Our target was a DUF4440 domain-containing protein from Hyphomonadaceae, and the binder was a minibinder of 82 residues. No binding was ever measured here: the structures, and every effect I describe, came out of a structure prediction model.

The target sequence read: MPDFSDIWDIEKQLWTGPAEEYDRLMAPHCVMVFPLPAGILKREKIIETVKLAPRWDHVEFDSETAVQSGEGTVTLAYVGRCLKDHDTYEAYCSSTYVKSDKGWQIVQHQQTPA

The starting binder read: QKELEELKKAEVEEIEENGKKYYKLYLRFGKNKLIYKIEVTDKSKQKVKISPGYTLVLDKEKGSIQFIGPFGVFEFEFKIRQ

This is the structural model for those sequences.
Amino acid sequence: MPDFSDIWDIEKQLWTGPAEEYDRLMAPHCVMVFPLPAGILKREKIIETVKLAPRWDHVEFDSETAVQSGEGTVTLAYVGRCLKDHDTYEAYCSSTYVKSDKGWQIVQHQQTPA
Amino acid sequence: QKELEELKKAEVEEIEENGKKYYKLYLRFGKNKLIYKIEVTDKSKQKVKISPGYTLVLDKEKGSIQFIGPFGVFEFEFKIRQ
């Protein structure tokens, strides 16, 4: 039975961690959807953008839901609340992970700002 | 190191339109270039929600711009020029 706690840990790592984590934890064909002007980003642009980002110091998840669709696919939904110093960002989020020989890797992410 | 710092730049231009003064902000994030226009106020620090999910904080005393968005808080140094 898959243990969703590992996937939630990966999700948190992707909010706070450096671009090297993205390179390891993203599937080859990952797409992410952000509010404009960032928009729809694919693997190369995601890594480029994260390289420039000072990353969040802390992220808290709320309303966590995880749904398994068939073998080896899990979709997360949650409210993310991010913090850096006194600055905050809140969004309704979804992420989809697939399991491979390298473990769970993200294939989809979307943020709807709150 | 130095190459990454050069990929993140900000320039500020003061402009006037219809009798109002604005800062035209040119922000560079690697290959991406973003341009925003915000109204000049008497406040030394202005926080402006520029679109859903994105906020700018202009601090005239520090000479800094914070760009707050989905990927974090980017901080730029700038000097105001006419």
């Amino acid at each position: 039975m898959p243990d969703f706690s590992d996937i939630w840990d990966i999700e948190k790592q992707l909010w706070t961690g450096p671009a090297e984590e993205y390179d390891r934890l993203m599937a080859p064909h990952c797409v992410m959807v952000f509010p404009l002007p960032a928009g729809i980003l694919k693997r190369e642009k995601i890594i480029e953008t994260v390289k420039l980002a000072p990353r969040w110091d802390h992220v808290e998840f709320d309303s966590e839901t995880a749904v398994q669709s068939g073998e080896g696919t899990v979709t997360l939904a949650y409210v993310g609340r991010c913090l850096k110093d006194h600055d905050t960002y809140e969004a309704y989020c979804s992420s989809t992970y697939v399991k491979s020989d390298k473990g769970w890797q993200i294939v989809q992410h979307q943020q709807t700002p709150a | 190191q130095k190459e990454l710092e050069e990929l993140k730049k900000a320039e500020v231009e003061e402009i006037e339109e219809n009798g109002k003064k604005y800062y035209k902000l040119y922000l560079r994030f690697g290959k991406n270039k973003l341009i925003y226009k915000i109204e000049v106020t008497d406040k030394s620090k202005q926080k402006v929600k520029i679109s859903p999910g994105y906020t700018l904080v202009l601090d005239k005393e520090k000479g800094s711009i914070q760009f707050i968005g989905p990927f974090g808080v980017f901080e730029f140094e700038f000097k105001i020029r006419q």

In the starting model, the binder laid its strands and loops over two target loops, F34 to A38 and A53 to W56, and over nearby helix and strand residues. Binder L34 sat on target P37. Binder Y54 covered target P35, L36 and P37, and its side chain hydrogen-bonded to the backbone of P35. In a binder loop, P70 nestled among target F34, P35 and Y89, while its backbone hydrogen-bonded to W56. Next to it, F71 filled a pocket of target F34, L41 and T49, its backbone bonded to R55. Further along, I68 lay by target D87, V73 by W56 and K84, and F74 against L52, A53 and P54. Each mutant was built on the current lead and compared with it.

The first substitution was K8L, on binder strand 1, where the lysine had only brushed target L52. Given K8L, the model expected improved binding, and this mutant became the current lead. L8 itself made no steady contact, but neighboring L7 now met target T49 and L52, and F29 met P37. Losing a charge beside a greasy patch may have helped.

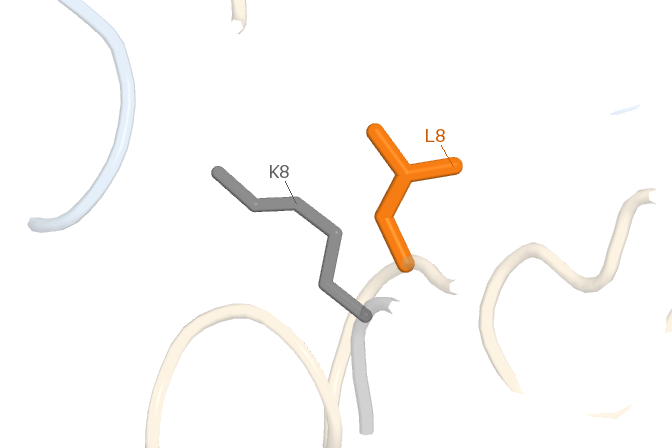
K8L in close-up, with the old side chain gray and the new one orange; target residues would be blue, but none lies close enough to be drawn. Each close-up shows one of several predicted models, with close polar atoms joined by dashes; the description keeps to bonds found in a majority of the models.

The next mutant paired N18D, in a loop without steady target contact, with P70E, at the proline held by target F34, P35 and Y89. The two substitutions together rendered the binder less potent at binding the target, by prediction, so the current lead stayed. Neither new side chain was placed reliably. Glutamate's charge probably suited that largely aromatic and proline-lined site poorly, though N18D was not tested apart.

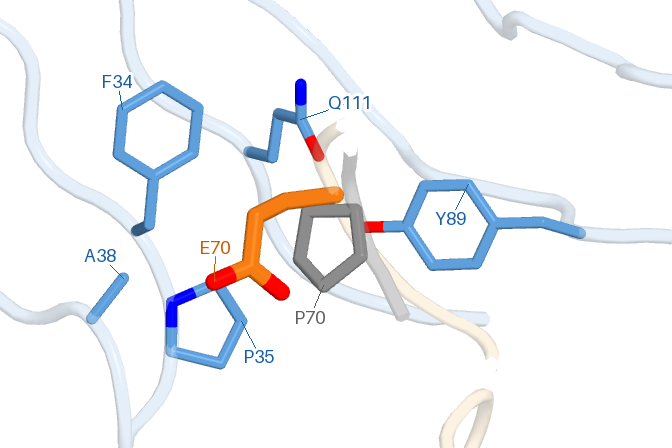
P70E in close-up, with target residues F34, P35, A38, Y89 and Q111.

Then came Y54M, P70I and V73D. Y54 had hydrogen-bonded to the backbone of target P35 and A38 and covered P35, L36 and P37; P70 held its usual pocket; V73 lightly met P54, K84 and D87 of the target. The triple mutant behaved in the model as a severely compromised binder, and was dropped. No new contacts could be read with confidence. Methionine cannot replace tyrosine's hydrogen bonds, which may be part of it, but the three effects were inseparable.

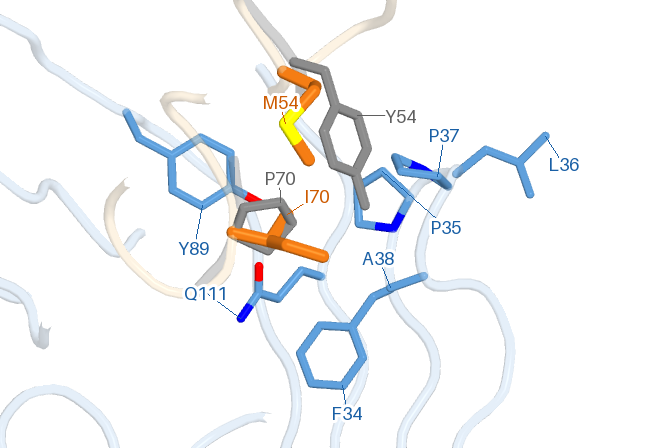
P70I and Y54M in close-up, with target residues F34, P35, L36, P37, A38, Y89 and Q111.

Next were L27I, P52A and F71L. L27 had grazed target P37, P52 rested on P113, and F71 filled the pocket of F34, A38, L41 and T49. Given L27I, P52A and F71L, the model expected diminished binding, and the current lead held. The new side chains had no trustworthy positions. Leucine is smaller than phenylalanine and lacks its ring, so the pocket may have been underfilled, but the blame could not be assigned.

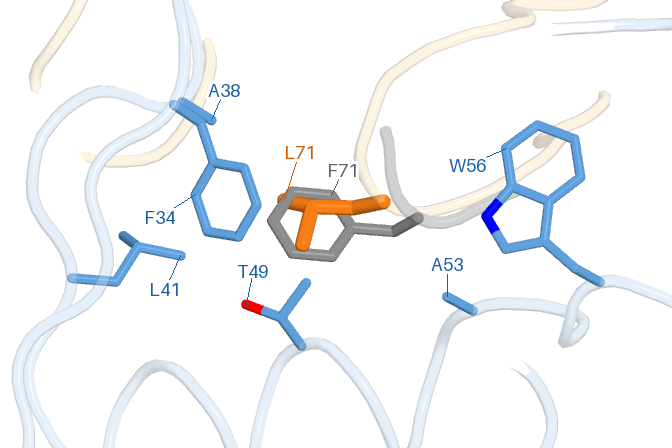
F71L in close-up, with target residues F34, A38, L41, T49, A53 and W56.

The following mutant carried N32Q, L34T and F71N. N32 had hydrogen-bonded through its side chain to the backbone of target P37, L34 sat on that same proline, and F71 was in its pocket. Together they rendered the binder far less potent at binding the target, according to the model, and the current lead was kept. The new contacts were unresolved. Polar asparagine was probably a poor tenant for a mostly greasy pocket, though any of the three could have contributed.

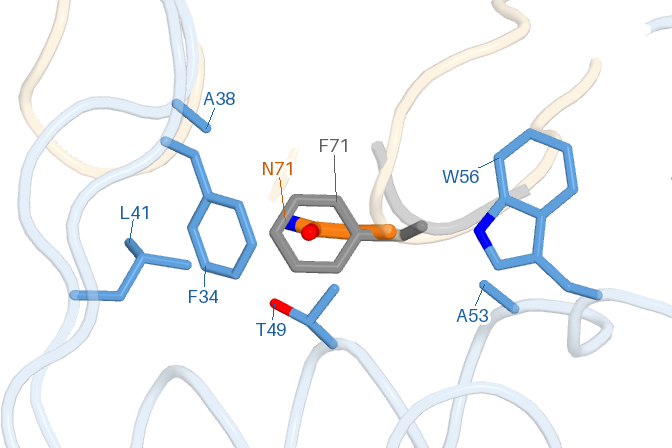
F71N in close-up, with target residues F34, A38, L41, T49, A53 and W56.

Next, L7F and F71W. On the binder's first helix, L7 had touched target T49 and L52; F71 was again among F34, A38, L41 and T49. The double mutant behaved, by prediction, as a compromised binder, leaving the current lead in place. Neither new ring was placed with confidence. Tryptophan keeps the aromatic character but is bulkier, so it may have been too large, with L7F an equally open suspect.

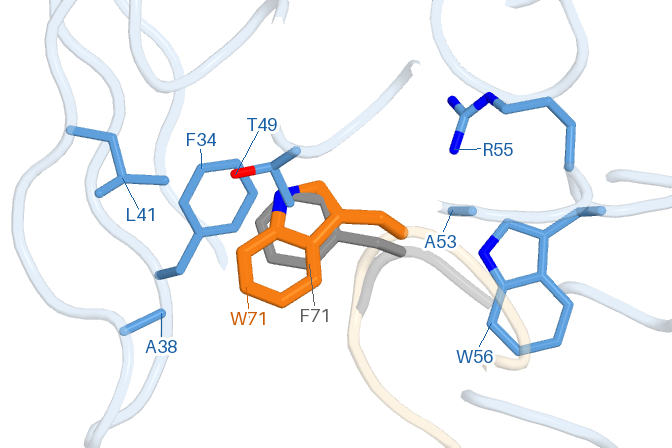
F71W in close-up, with target residues F34, A38, L41, T49, A53, R55 and W56.

E3F and P52M came next. E3 had only skimmed target L52, and P52 lay against target P113. Given E3F and P52M, the model expected severely diminished binding, so the current lead went on unchanged. Both new residues were hydrophobic and neither had a dependable position; the contacts did not explain so large a loss.

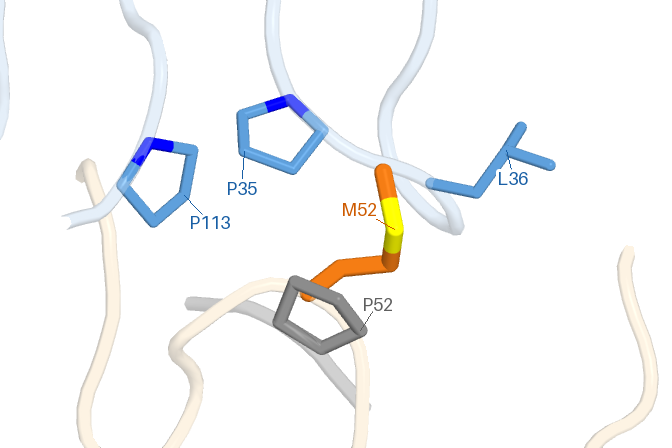
P52M in close-up, with target residues P35, L36 and P113.

Then L7K and F71A, again at the leucine on target T49 and L52 and the phenylalanine in the F34, A38, L41 and T49 pocket. This pair rendered the binder far less potent at binding the target, in the model's estimate, and was set aside. The new contacts could not be trusted. Lysine brings charge toward a leucine and alanine leaves little to fill a pocket; either may have hurt.

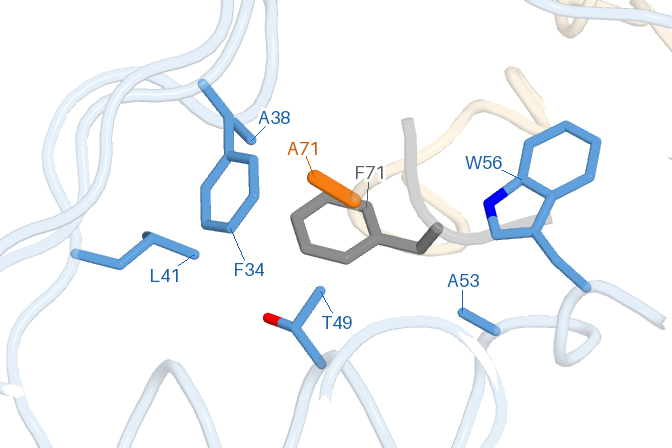
F71A in close-up, with target residues F34, A38, L41, T49, A53 and W56.

F29M and Q66K followed. On strand 2, F29 had touched target P37 and A38; on strand 6, Q66 came just within reach of D87. The mutant behaved as an improved binder, by prediction, and became the current lead. M29 kept P37, while K66 formed a salt bridge with target D87, a natural match of opposite charges that probably helped. V73 also gained W56. Against that, P52 lost P113, Y54 its bond to the A38 backbone, and P70 its backbone bond to W56.

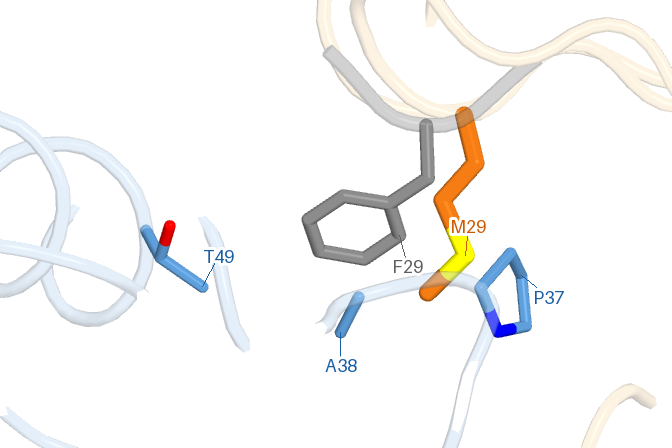
F29M in close-up, with target residues P37, A38 and T49.

Now P52E was tried alone, at a loop proline that by this stage only lightly met target P35, L36 and P113. Given P52E, the model expected essentially unaltered binding, and the current lead was retained. E52 settled on target L36, as did N32 and L34, and M29 reached A38. Those gains may simply have offset what the proline had offered.

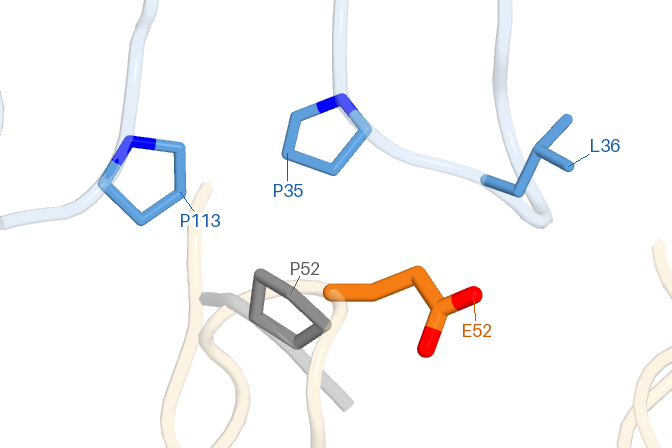
P52E in close-up, with target residues P35, L36 and P113.

G69W and F71V were next. G69 had lightly met target W56 and Y89, and F71 occupied its pocket of F34, A38, L41 and T49. They rendered the binder less potent at binding the target, the model predicted, so the current lead survived. W69 lay on target A38. V71 met T49 and A53, with its backbone bonded to R55, but lost F34, A38 and L41. M29 gained A38 and L41, and N32 gained L36. Valine's smaller size may explain the poorer filling, though G69W was not ruled out.

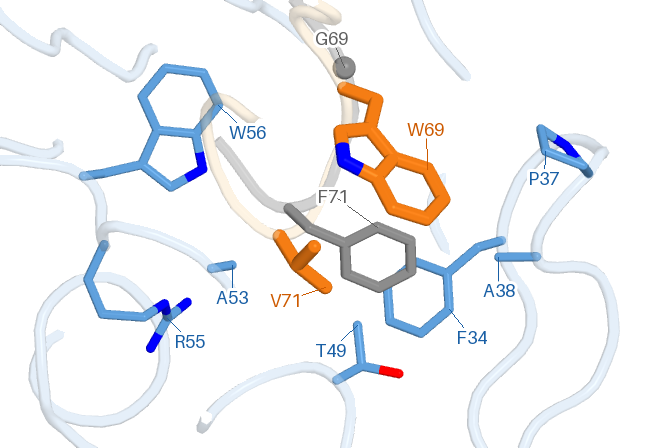
F71V and G69W in close-up, with target residues F34, P37, A38, T49, A53, R55 and W56.

Next, N32D and F78Y. N32 had rested on target P37 and hydrogen-bonded to its backbone; F78 had no steady target contact. The mutant behaved in the model as an improved binder and took over as the current lead. D32 gave up P37 for a salt bridge with target K45, a pairing of opposite charges that was the likeliest benefit. Y78 still made no steady contact. P70 regained its backbone bond to W56, while F71 let go of A38.

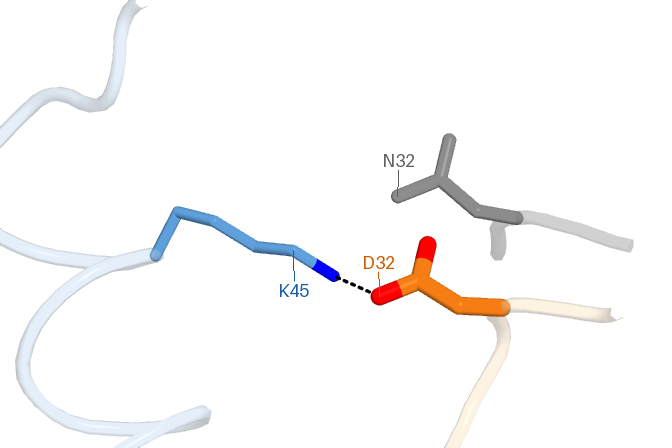
N32D in close-up, with target residue K45.

D32E and Y54W then tested that new aspartate, salt-bridged to target K45, and the tyrosine covering P35, L36 and P37 and bonded to the backbone of P35 and A38. Given D32E and Y54W, the model expected severely diminished binding, and the current lead stayed. E32 kept its charge but merely grazed P37, without the salt bridge. W54 sat on P37 and bonded to the L36 backbone; F71 regained A38. The lost salt bridge and the altered tyrosine contacts were both plausible causes.

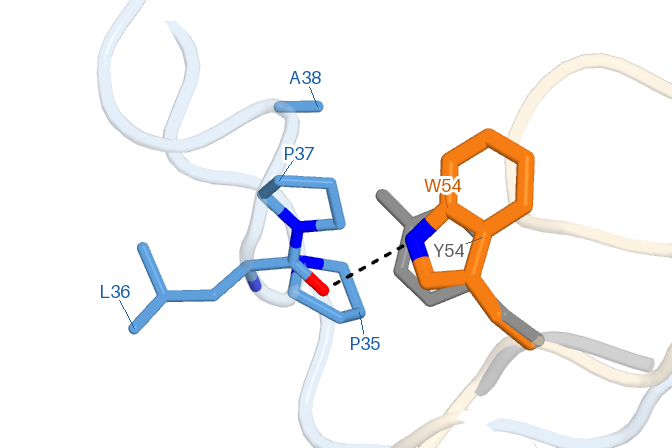
Y54W in close-up, with target residues P35, L36, P37 and A38.

The next three were E6D, L34F and Y36F. E6 had no steady contact, L34 sat on target P37, and Y36 brushed that proline. Together they rendered the binder neither more nor less potent at binding the target, as predicted, and the current lead remained. The binder's new F34 still covered target P37, so one hydrophobic residue probably stood in for another. D6 and F36 had no steady contact. F71 gained A38, and P70 lost its backbone bond to W56.

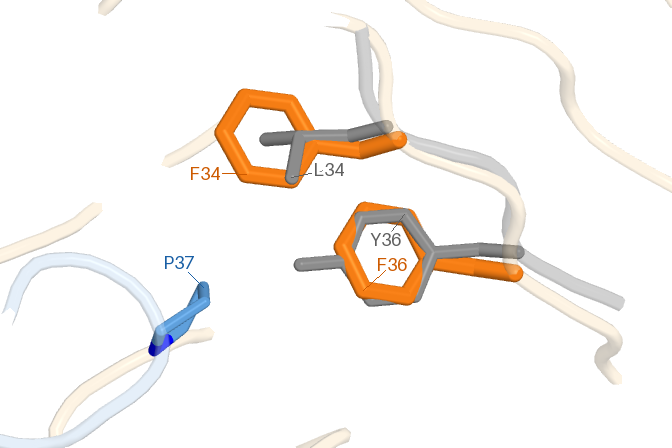
L34F and Y36F in close-up, with target residue P37.

L34F returned with G69A and P70G. L34 was on target P37, G69 lightly by W56 and Y89, and P70 among F34, P35 and Y89 with its backbone bonded to W56. The triple mutant behaved, by prediction, as a compromised binder, and was not carried forward. Binder F34 held P37, and A69 matched the glycine. G70 kept only the backbone bond, having no side chain to fill the pocket, a likely cost. The D32 salt bridge and the F71 contact with L41 also vanished, while M29 gained P37 and F71 gained A38.

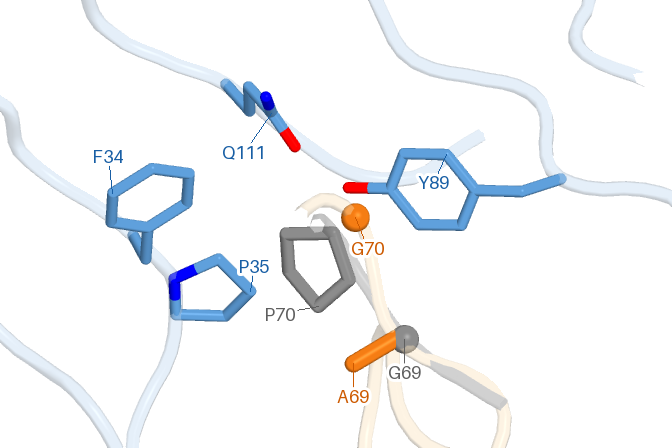
P70G and G69A in close-up, with target residues F34, P35, Y89 and Q111.

M29I, E39P and F74Y were combined next. M29 had skimmed target L52, E39 had no steady contact, and F74 lay on L52 and A53. Given M29I, E39P and F74Y, the model expected improved binding, and the trio entered the current lead. I29 still skimmed L52, P39 touched nothing steadily, and Y74 shifted onto A53 and P54 of the target. P52 met P113, I68 met W56, and the G69 backbone bonded to W56; F71 lost L41. The wider contacts may have helped, but no single substitution earned the credit.

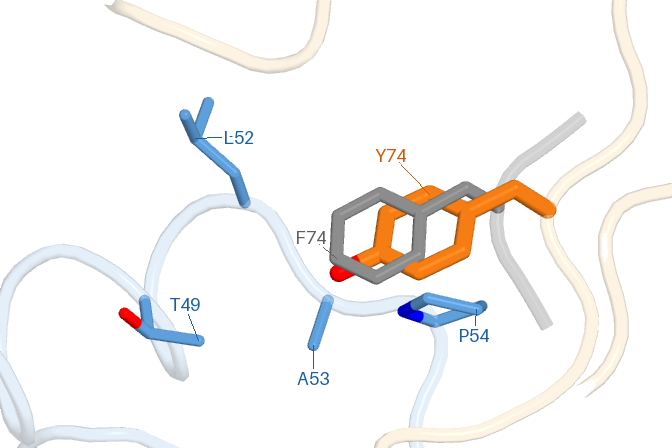
F74Y in close-up, with target residues T49, L52, A53 and P54.

F71Q came alone. F71 had contacted target F34, A38 and T49, with its backbone hydrogen-bonded to R55. The substitution rendered the binder far less potent at binding the target, the model predicted, so the current lead stood. Q71 kept T49 and a backbone bond to R55 but lost F34 and A38. I68 and G69 lost their W56 contacts, though Y74 gained L52. A polar side chain probably could not replace the ring there.

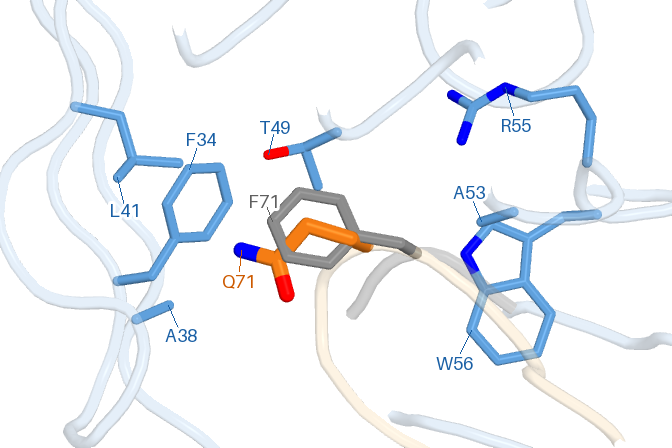
F71Q in close-up, with target residues F34, A38, L41, T49, A53, R55 and W56.

Y54P was also made alone, replacing the tyrosine that lay over target P35, L36 and P37 and bonded to the P35 backbone. Variant Y54P behaved as a compromised binder in the model, and the current lead was unchanged. The binder's new P54 only grazed L36 and P37. P52 moved from P113 to L36, and F67 reached P37. Proline's side chain cannot hydrogen-bond and is smaller than tyrosine's, which probably accounted for the loss.

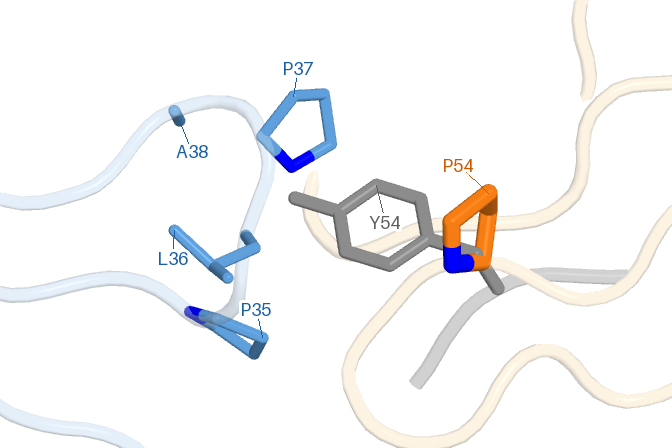
Y54P in close-up, with target residues P35, L36, P37 and A38.

Then P39E and K66L. P39 had no steady target contact, and K66 held its salt bridge with target D87. Given P39E and K66L, the model expected diminished binding, and neither was adopted. E39 still touched nothing steadily, and L66 only grazed D87. Leucine has no charge to pair with aspartate, a likely reason, though P39E may have played a part.

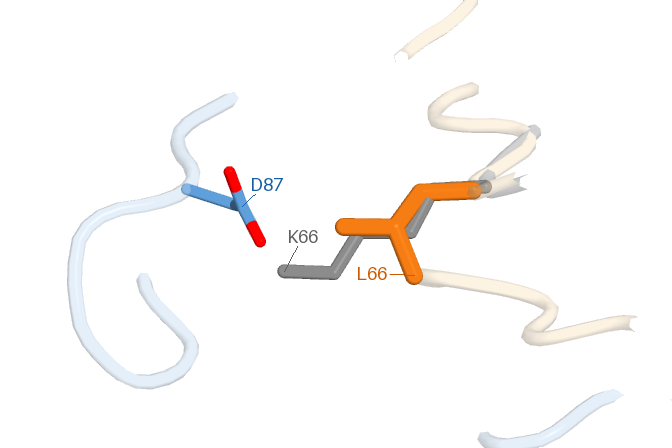
K66L in close-up, with target residue D87.

That left the mutant with M29I, E39P and F74Y as the overall best. Relative to the start it carried K8L, F29I, N32D, E39P, Q66K, F74Y and F78Y, and its predicted binding was far better.

The final binder read: QKELEELLKAEVEEIEENGKKYYKLYLRIGKDKLIYKIPVTDKSKQKVKISPGYTLVLDKEKGSIKFIGPFGVYEFEYKIRQ

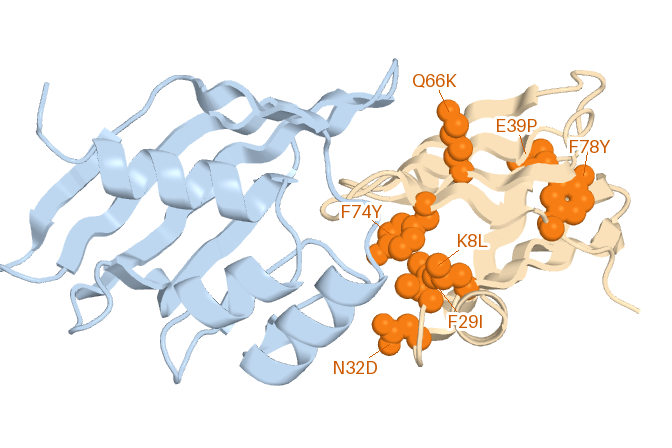
The whole final complex, with the target pale blue, the binder pale orange, and the side chains that differ from the start shown as orange spheres.

So what did the predictions favor for this target? Above all, phenylalanine at binder position 71, in the pocket around target F34, A38 and T49. Leucine, asparagine, tryptophan, alanine, valine and glutamine all came with losses, although only glutamine was tested alone. Tyrosine was favored at 54, covering target P35 to P37 and bonding to the P35 backbone: proline alone was worse, and methionine and tryptophan failed in company. Proline was favored at 70, between F34, P35 and Y89, since glutamate, isoleucine and glycine all sat in losing combinations.

Charge paid where it had a partner: aspartate at 32 for target K45, and lysine at 66 for D87. Glutamate at 32 lost its bridge, so charge alone may not be enough, though it was tested alongside Y54W. Position 34 wanted a hydrophobic side chain on target P37; phenylalanine was neutral in one set and part of a loss in another. Near L52, leucine at 8 was favored over lysine, and leucine at 7 was best left alone, on combined evidence. Position 52 looked more tolerant, at least of glutamate. The things to avoid were polar or undersized residues in the F71 pocket, the loss of Y54, and the removal of either salt bridge.